Nanobody substitutions against a T9SS C-terminal target domain-containing protein

The site on this Chryseotalea sanaruensis protein posed a problem of mixed chemistry. Its strands and loops set valine, isoleucine and phenylalanine among histidines, glutamines and charged groups, so a binder had to cover nonpolar surface while accommodating polar atoms close by. All structures and binding outcomes below were computational estimates, and none was measured.

Target sequence: MTNARSLQITPDCDQFNVKVTVDQNNKVVLEVTGLKGKQLLHLVGNKGFAKQNISEEELNNLGKGSYVLIVIDQKGSENFCQKHVDFTIN

Starting nanobody: QVQLVESGGGLVQSGDSLRLSCTASGRISDDFTLGWYRQAPGKRRELVADIFIGGLTLYADSVKGRFTISRDNTKDTVYLQMNSLKPEDTAVYYCNAYNRNTGVNYWGKGTQVTVSS

Structure prediction before any mutation:
Amino acid sequence: MTNARSLQITPDCDQFNVKVTVDQNNKVVLEVTGLKGKQLLHLVGNKGFAKQNISEEELNNLGKGSYVLIVIDQKGSENFCQKHVDFTIN
Amino acid sequence: QVQLVESGGGLVQSGDSLRLSCTASGRISDDFTLGWYRQAPGKRRELVADIFIGGLTLYADSVKGRFTISRDNTKDTVYLQMNSLKPEDTAVYYCNAYNRNTGVNYWGKGTQVTVSS
Repeated sequence: MTNARSLQITPDCDQFNVKVTVDQNNKVVLEVTGLKGKQLLHLVGNKGFAKQNISEEELNNLGKGSYVLIVIDQKGSENFCQKHVDFTIN
Repeated sequence: QVQLVESGGGLVQSGDSLRLSCTASGRISDDFTLGWYRQAPGKRRELVADIFIGGLTLYADSVKGRFTISRDNTKDTVYLQMNSLKPEDTAVYYCNAYNRNTGVNYWGKGTQVTVSS
């Protein structure tokens, strides 16, 4: 028996991938692959914006600034995967 | 490789304060987002607080104004100051370190916080 339980990384997150693209019109495109559960989005920005449970529509109404999007695949009561993706609205 | 060890949990009464600590056994650089998550019996693990490079913070709505996350990079430690505790805060609290360059998460074993009325 290894120490795998003590690491609490039992969910296999290697297939969970997130890409954010911002086009010249400041449209934010979120691409998520390997999602197996509920998608949750949280966002923080360098000008004081911070919101849990943001919608994709809200991503397209952001002011200029630098942001970190937290994307969570909540695959069950005890398991979830997360990725953090930086992007900028110019 | 990072191992995270939480401490500071316990049994307290409603209205009390606790301070959780999480110390990394490996080096934590400025490239890590550090955070606290919690899981109550029968519920999903949920965000409590994250602290990002540059000092930006994100809190769950249920803890804003009561909890404060901070980090001390010289000690490879993240803290959660929990004030005005409520029975609804009862959970196992997990430390998280997310390496922004590799996309790898590290999790602690958790520390129990129990708030009685």

Residues were numbered sequentially along each chain, not by an antibody scheme. Every substitution was in the binder, and each candidate was compared with the parent, the best design up to that point. In the starting model, CDR2 lay against the target around His42 and Val44, CDR3 ran along target Gln82 to Asp86, and the framework met target Gln74, Ser77 and Phe80.

1. L56A, G103N and N105A together left predicted affinity about the same. In CDR2, binder Leu56 had packed on target Val44 and Asn46, whereas alanine only grazed Val44. In CDR3, Asn103 gained packing on target Lys83, while Ala105 gave up the hydrogen bonds to target Gln82 and most of that contact. Gains and losses may have cancelled, and the parent was kept.

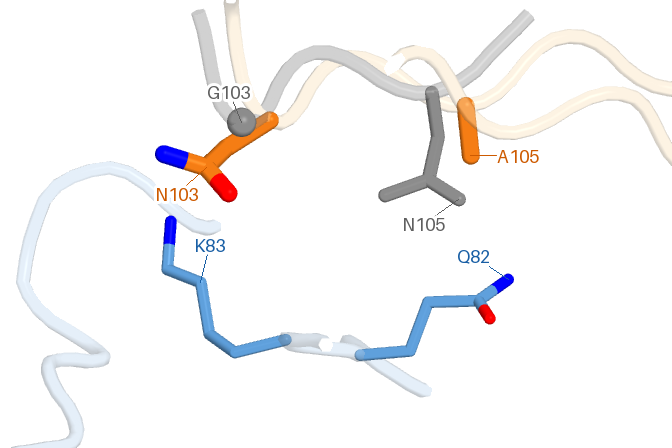
N105A and G103N beside target Gln82 and Lys83, with old side chains in gray, new ones in orange and target residues in blue. Dashes in these pictures mark polar contacts in a single prediction; the text follows the consensus of the predictions, so the two can differ.

2. With L56M, N96L and Y98D, predicted affinity was lower, and the model could not place the binder reliably. In the parent's CDR3, Asn96 hydrogen-bonded to target Gln82, and Tyr98 packed on target Lys83 and His84 while bonding to the His84 backbone. Leucine has no polar side-chain group and aspartate no ring, so either could have mattered, as could the more flexible methionine at 56.

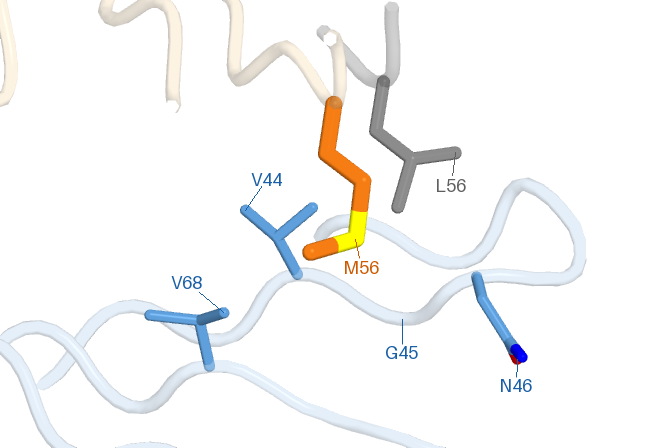
L56M with target Val44, Gly45, Asn46 and Val68.

3. N105H alone was expected to reduce affinity sharply. Binder Asn105 had fitted against target Gln82, bonding to both its side chain and its backbone, and with histidine no dependable complex emerged. Since alanine had been tolerated in candidate 1, the bulk of the ring was a likelier cause than the lost hydrogen bonds.

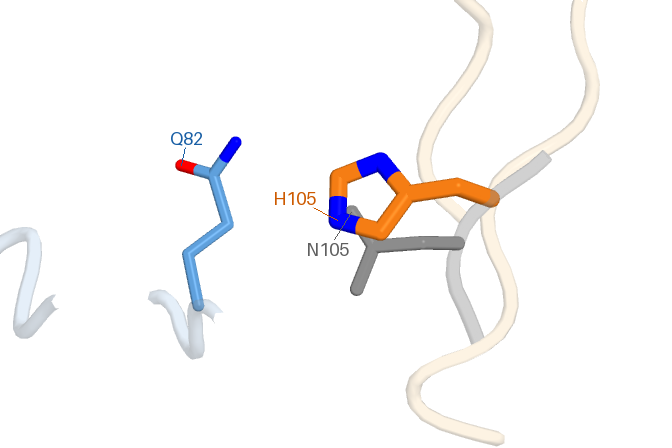
N105H with target Gln82.

4. The candidate carrying L58Y, Y98G and G103R was far less likely to bind, by the model, and its orientation was uncertain. Binder Leu58, in CDR2, had rested on target His42, Ala50 and Lys51, where tyrosine may have been too large. Glycine removed the ring at 98, and arginine at 103 put a positive charge near target Lys83. These effects could not be separated.

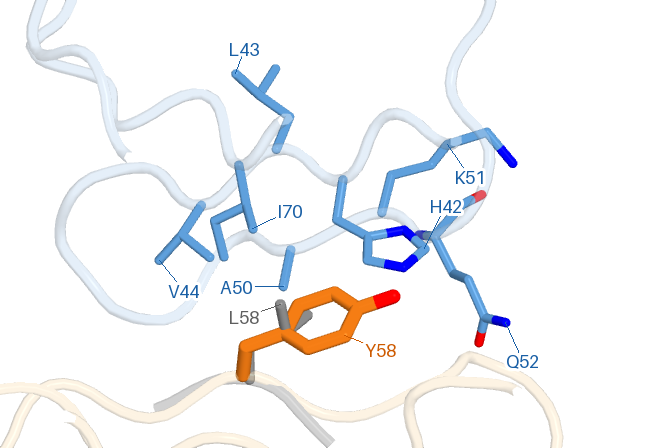
L58Y with target His42, Val44, Ala50, Lys51 and their neighbors.

5. Predicted affinity was higher with F52S, N99H and G103E, and this candidate became the parent. Binder Gly103 had scarcely reached target Lys83, but glutamate packed on it and formed a salt bridge. Ser52, in CDR2, lost the packing that phenylalanine had made on target Val44, Val68 and Ile70, and CDR3 position 99 had no lasting contact before or after. The new charge pair was the most plausible source of the gain, although it was not tested alone.

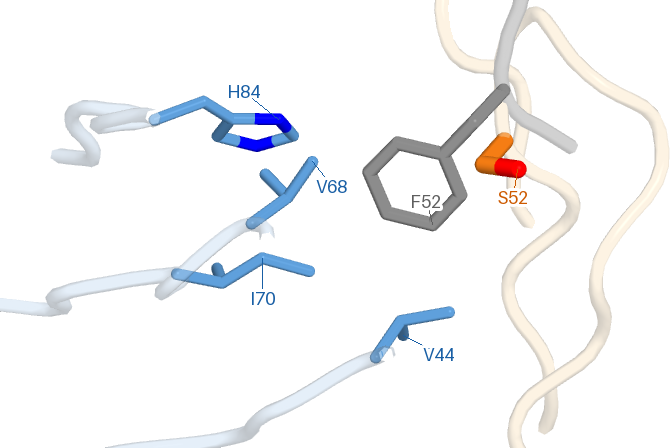
F52S with target Val44, Val68, Ile70 and His84.

6. N96G with N105Q gave much lower predicted affinity, and no trustworthy binding mode. Both binder asparagines had hydrogen-bonded to target Gln82. Glycine removed one amide and glutamine extended the other by a carbon, which may have spoiled a close fit around that residue.

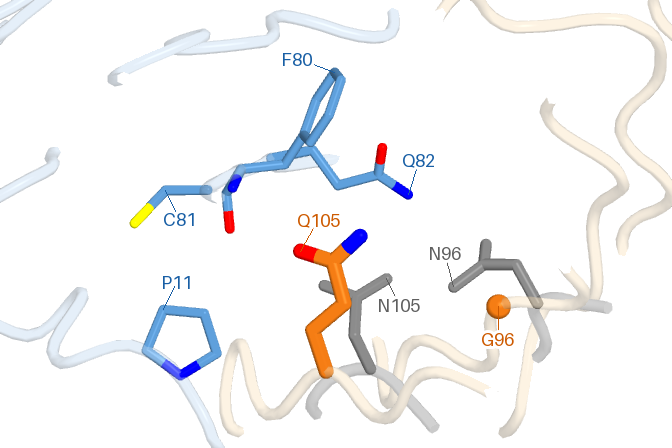
N105Q and N96G with target Pro11, Phe80, Cys81 and Gln82.

7. By itself, Y98E made binding far less likely in the model. In this parent, binder Tyr98 lay across target Gln82, Lys83 and His84 and bonded to the His84 backbone. The glutamate variant could not be positioned with confidence. Despite the nearby lysine, a carboxylate was apparently no substitute for a broad aromatic face.

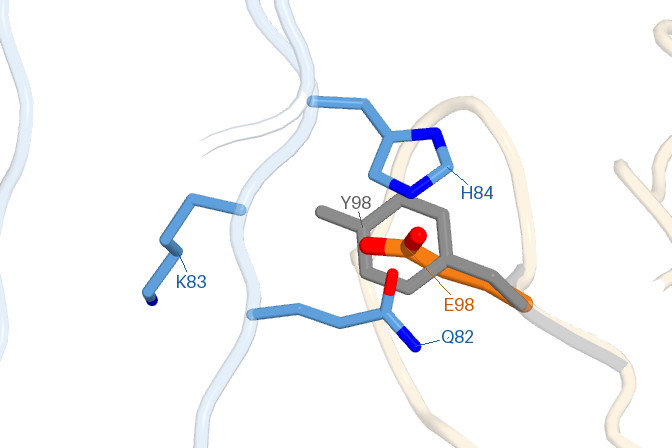
Y98E, laid onto the earlier design's pose, with target Gln82, Lys83 and His84.

8. L58V, also a single substitution, was expected to reduce affinity greatly. Binder Leu58 had reached target His42, Val44, Ala50 and Lys51, and with valine the model found no reliable arrangement. Valine is nonpolar too, but shorter and branched closer to the backbone, so it probably could not fill this patch from the same position.

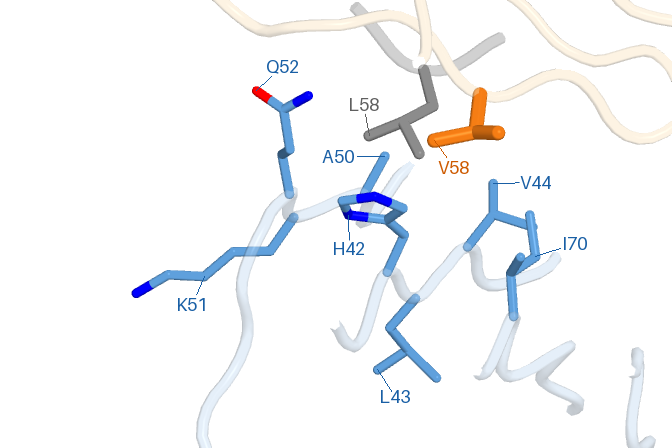
L58V with target His42, Val44, Ala50, Lys51 and their neighbors.

9. Combining L56R, L58V and Y98D left predicted affinity far lower and the complex poorly defined. Besides repeating the valine at 58, the candidate removed the ring at 98 and replaced the leucine on target Val44 and Asn46 with a charged side chain. The valine alone could have accounted for the result, so little was learned about arginine.

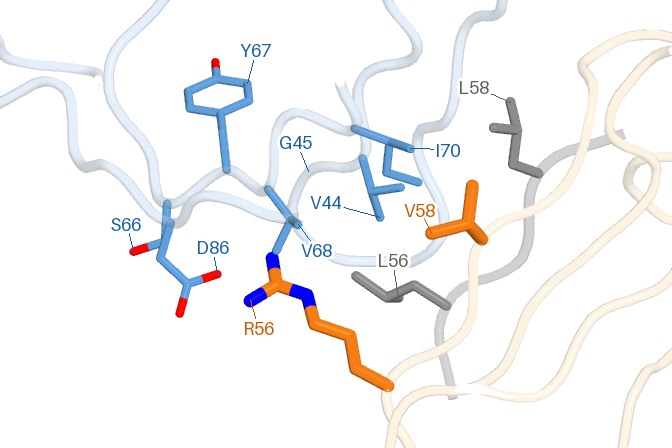
L58V and L56R with target residues including Val44, Val68, Ile70 and Asp86.

10. N96Q, Y98N and N105Y were expected to reduce affinity steeply, and the binder's placement was again unresolved. All three positions had touched target Gln82. The substitutions lengthened the amide at 96, stripped the ring from 98 and put one at 105. Moving aromatic bulk in this way did not seem to preserve the fit.

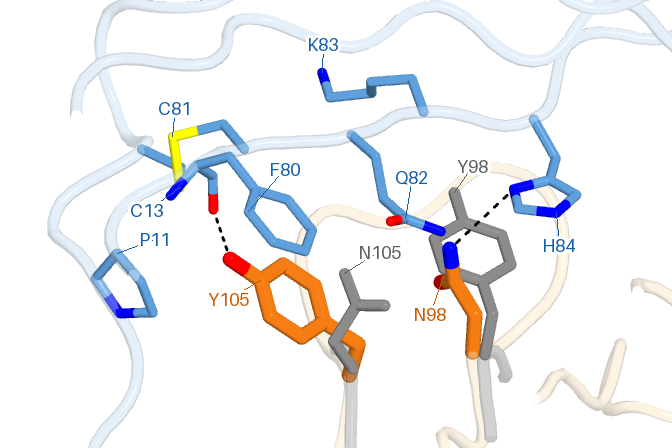
N105Y and Y98N with target residues including Phe80, Gln82, Lys83 and His84.

11. The model judged N96D with Y98M far less likely to bind and gave it no firm pose. Aspartate keeps the shape of binder Asn96 but adds charge and cannot donate a hydrogen bond to target Gln82. Methionine keeps some bulk at 98 but lacks the flat ring and hydroxyl. Either change could have been responsible.

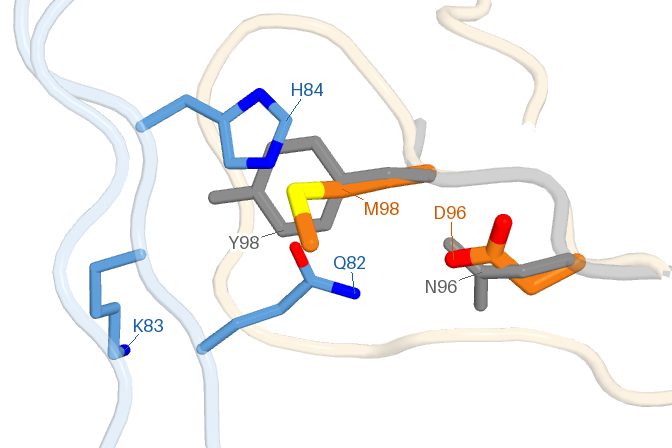
Y98M and N96D, laid onto the earlier design's pose, with target Gln82, Lys83 and His84.

12. F32Y with V104R was expected to enhance affinity, and the pair was carried forward in a new parent. Neither binder position, 32 in CDR1 or 104 in CDR3, touched the target consistently before or after. Both side chains became more polar, but the contacts did not explain the gain.

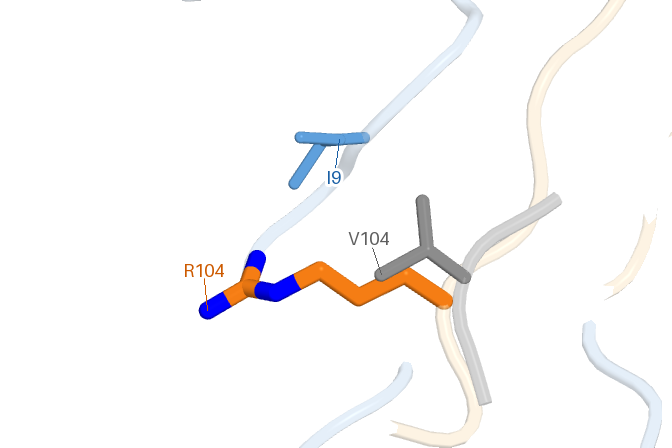
V104R with target Ile9.

13. For L58F, Y98D and N105L, predicted affinity was much lower, with no credible docked structure. Phenylalanine enlarged the side chain facing target His42, Ala50 and Lys51, aspartate again displaced the tyrosine, and leucine set a nonpolar branch against target Gln82. Single substitutions at each position had already been costly, so no one cause stood out.

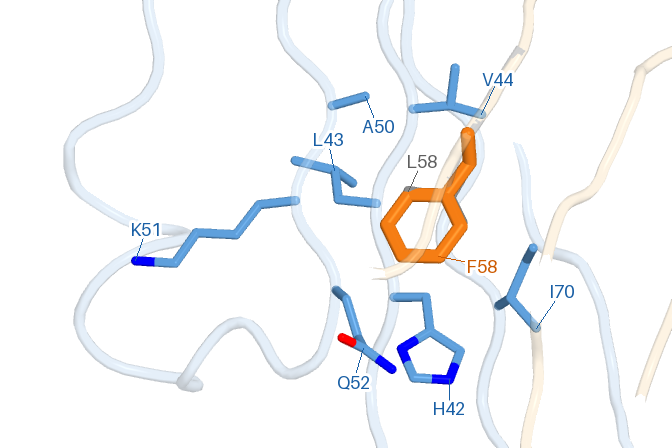
L58F, laid onto the earlier design's pose, with target His42, Val44, Ala50, Lys51 and their neighbors.

14. N105A on its own made the nanobody more likely to bind, by the model, and became part of the parent. Alanine lost the asparagine's hydrogen bond to target Gln82 but still packed on that residue. The bond was therefore dispensable here. Together with the histidine result, this suggested a tight space suited to a small side chain. The same substitution had shown no net benefit in candidate 1, where both the parent and the accompanying changes differed.

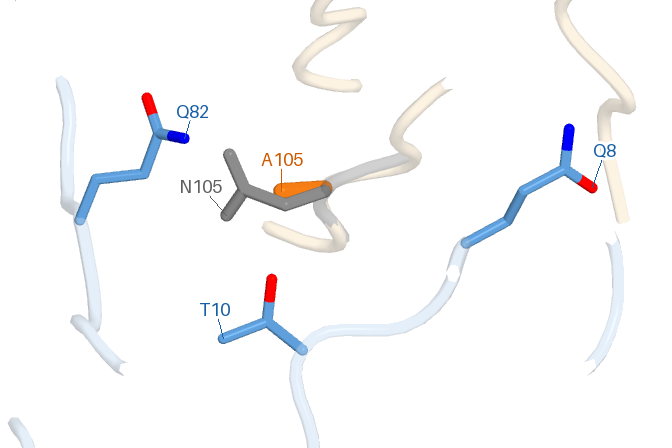
N105A with target Gln8, Thr10 and Gln82.

15. Predicted affinity fell far below the parent's with T33V, R100V and Y106S. Valine at CDR1 position 33 packed on target His84, as threonine had. In CDR3, however, Val100 lost the salt bridge to target Asp86, and Ser106 lost the tyrosine's packing on target Gln8 and Ile9. Binder Asp50 also left target Ile70, while Leu58 gained Val44. The CDR3 losses were the likelier cause.

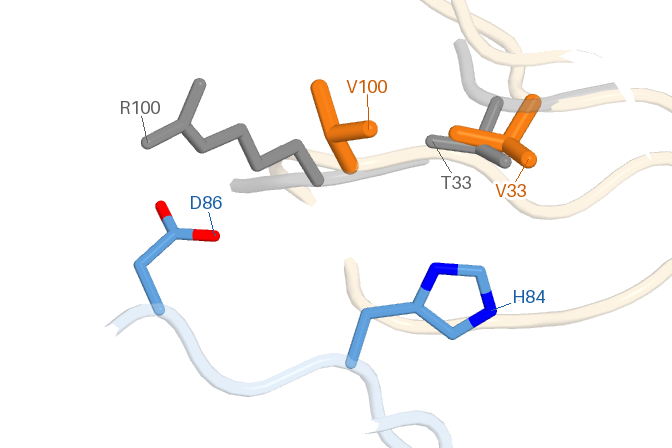
R100V and T33V with target His84 and Asp86.

16. T57V, Y59S and Y98L were expected to reduce affinity heavily, and the model settled on no clear complex. In CDR2, binder Thr57 had only brushed target Val44 and Ala50, and Tyr59 had only brushed Gln52. Suspicion thus fell mainly on position 98, where leucine offered neither a ring nor a hydroxyl to the target's Gln82 to His84 stretch.

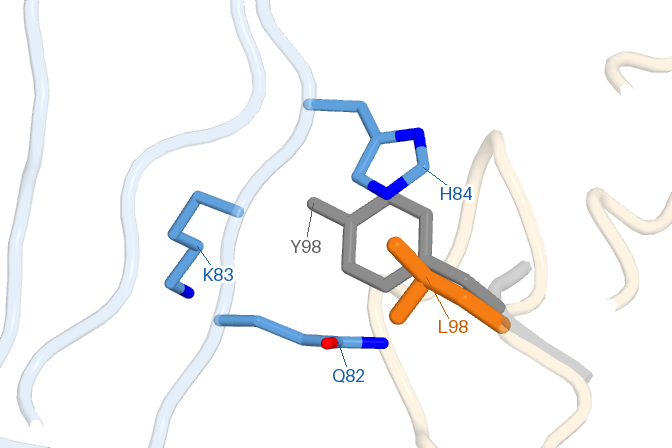
Y98L with target Gln82, Lys83 and His84.

17. T33R, L58V and Y106A left predicted affinity essentially unchanged, and the parent was retained. The binder shifted on the target. Position 33 moved from target His84 to Val68, Val58 packed on target Val44, Gly48 and Ala50, and Ala106 gave up target Gln8 and Ile9 for a faint contact with Gln82. Framework Tyr37 traded target Phe80 for Ile72, Gln39 lost its bond to target Ser77, and Arg44 left target Gln74 for the like-charged Lys38. The shift may explain why valine at 58 was tolerated here but not in candidate 8.

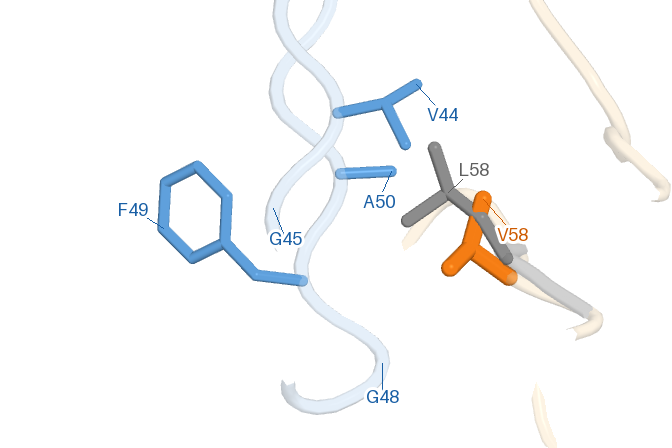
L58V, with the old binder laid onto the new pose, beside target Val44, Gly45, Gly48, Phe49 and Ala50.

18. With T33H, Y98S and Y106L, the binder was less likely to bind, by the model. His33 kept target His84 and added Val68. Ser98 packed on and hydrogen-bonded to His84 but no longer covered target Gln82 and Lys83, and Leu106 lost target Gln8 and Ile9. Binder Tyr37 and Asp50 gained hydrogen bonds to Gln82 and His84, respectively, while Arg44 lost its bond to target Gly76 and Arg100 its salt bridge to target Asp86. The new polar contacts apparently did not repay these losses.

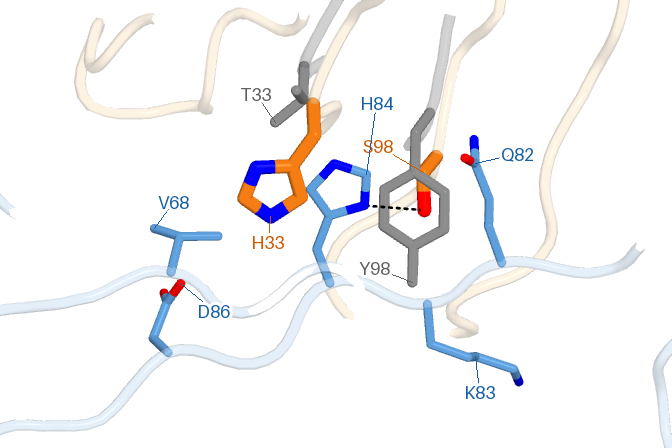
Y98S and T33H with target Val68, Gln82, Lys83, His84 and Asp86.

The best design was candidate 14, which carried F32Y, F52S, N99H, G103E, V104R and N105A. Its predicted affinity was far higher than that of the starting nanobody, and its interface was modelled with confidence.

Final sequence: QVQLVESGGGLVQSGDSLRLSCTASGRISDDYTLGWYRQAPGKRRELVADISIGGLTLYADSVKGRFTISRDNTKDTVYLQMNSLKPEDTAVYYCNAYHRNTERAYWGKGTQVTVSS

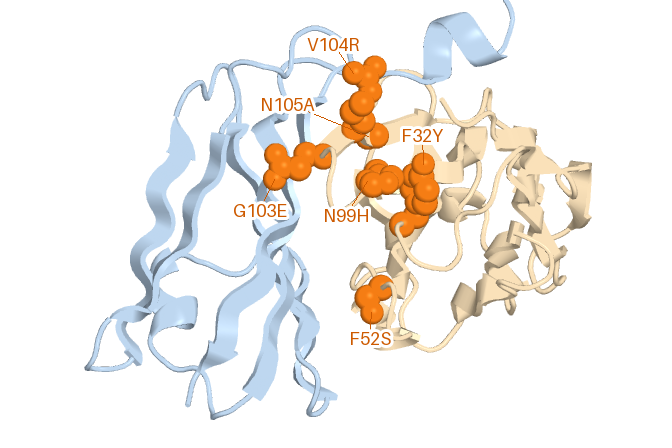
The final complex, with the target in pale blue, the binder in pale orange and side chains that differ from the start as orange spheres.

The predictions favored a CDR3 closely matched to the target's Gln82 to Asp86 strand. Binder position 98 called for tyrosine across Gln82 to His84, and position 105 for a small side chain against Gln82. Less directly, the results supported asparagine at 96 to bond with Gln82, glutamate at 103 opposite Lys83, arginine at 100 opposite Asp86, and tyrosine at 106 on target Gln8 and Ile9. In CDR2, leucine at 58 suited the patch formed by target His42, Ala50 and Lys51, with Leu56 on target Val44 and Asn46. Framework Tyr37, Gln39, Arg44, Arg45 and Trp107, never varied, held the target's Gln74 to Phe80 region. The changes to avoid, by the model, were replacing Tyr98, enlarging position 105, resizing Leu58 within this pose, and giving up the Arg100 and Tyr106 contacts together.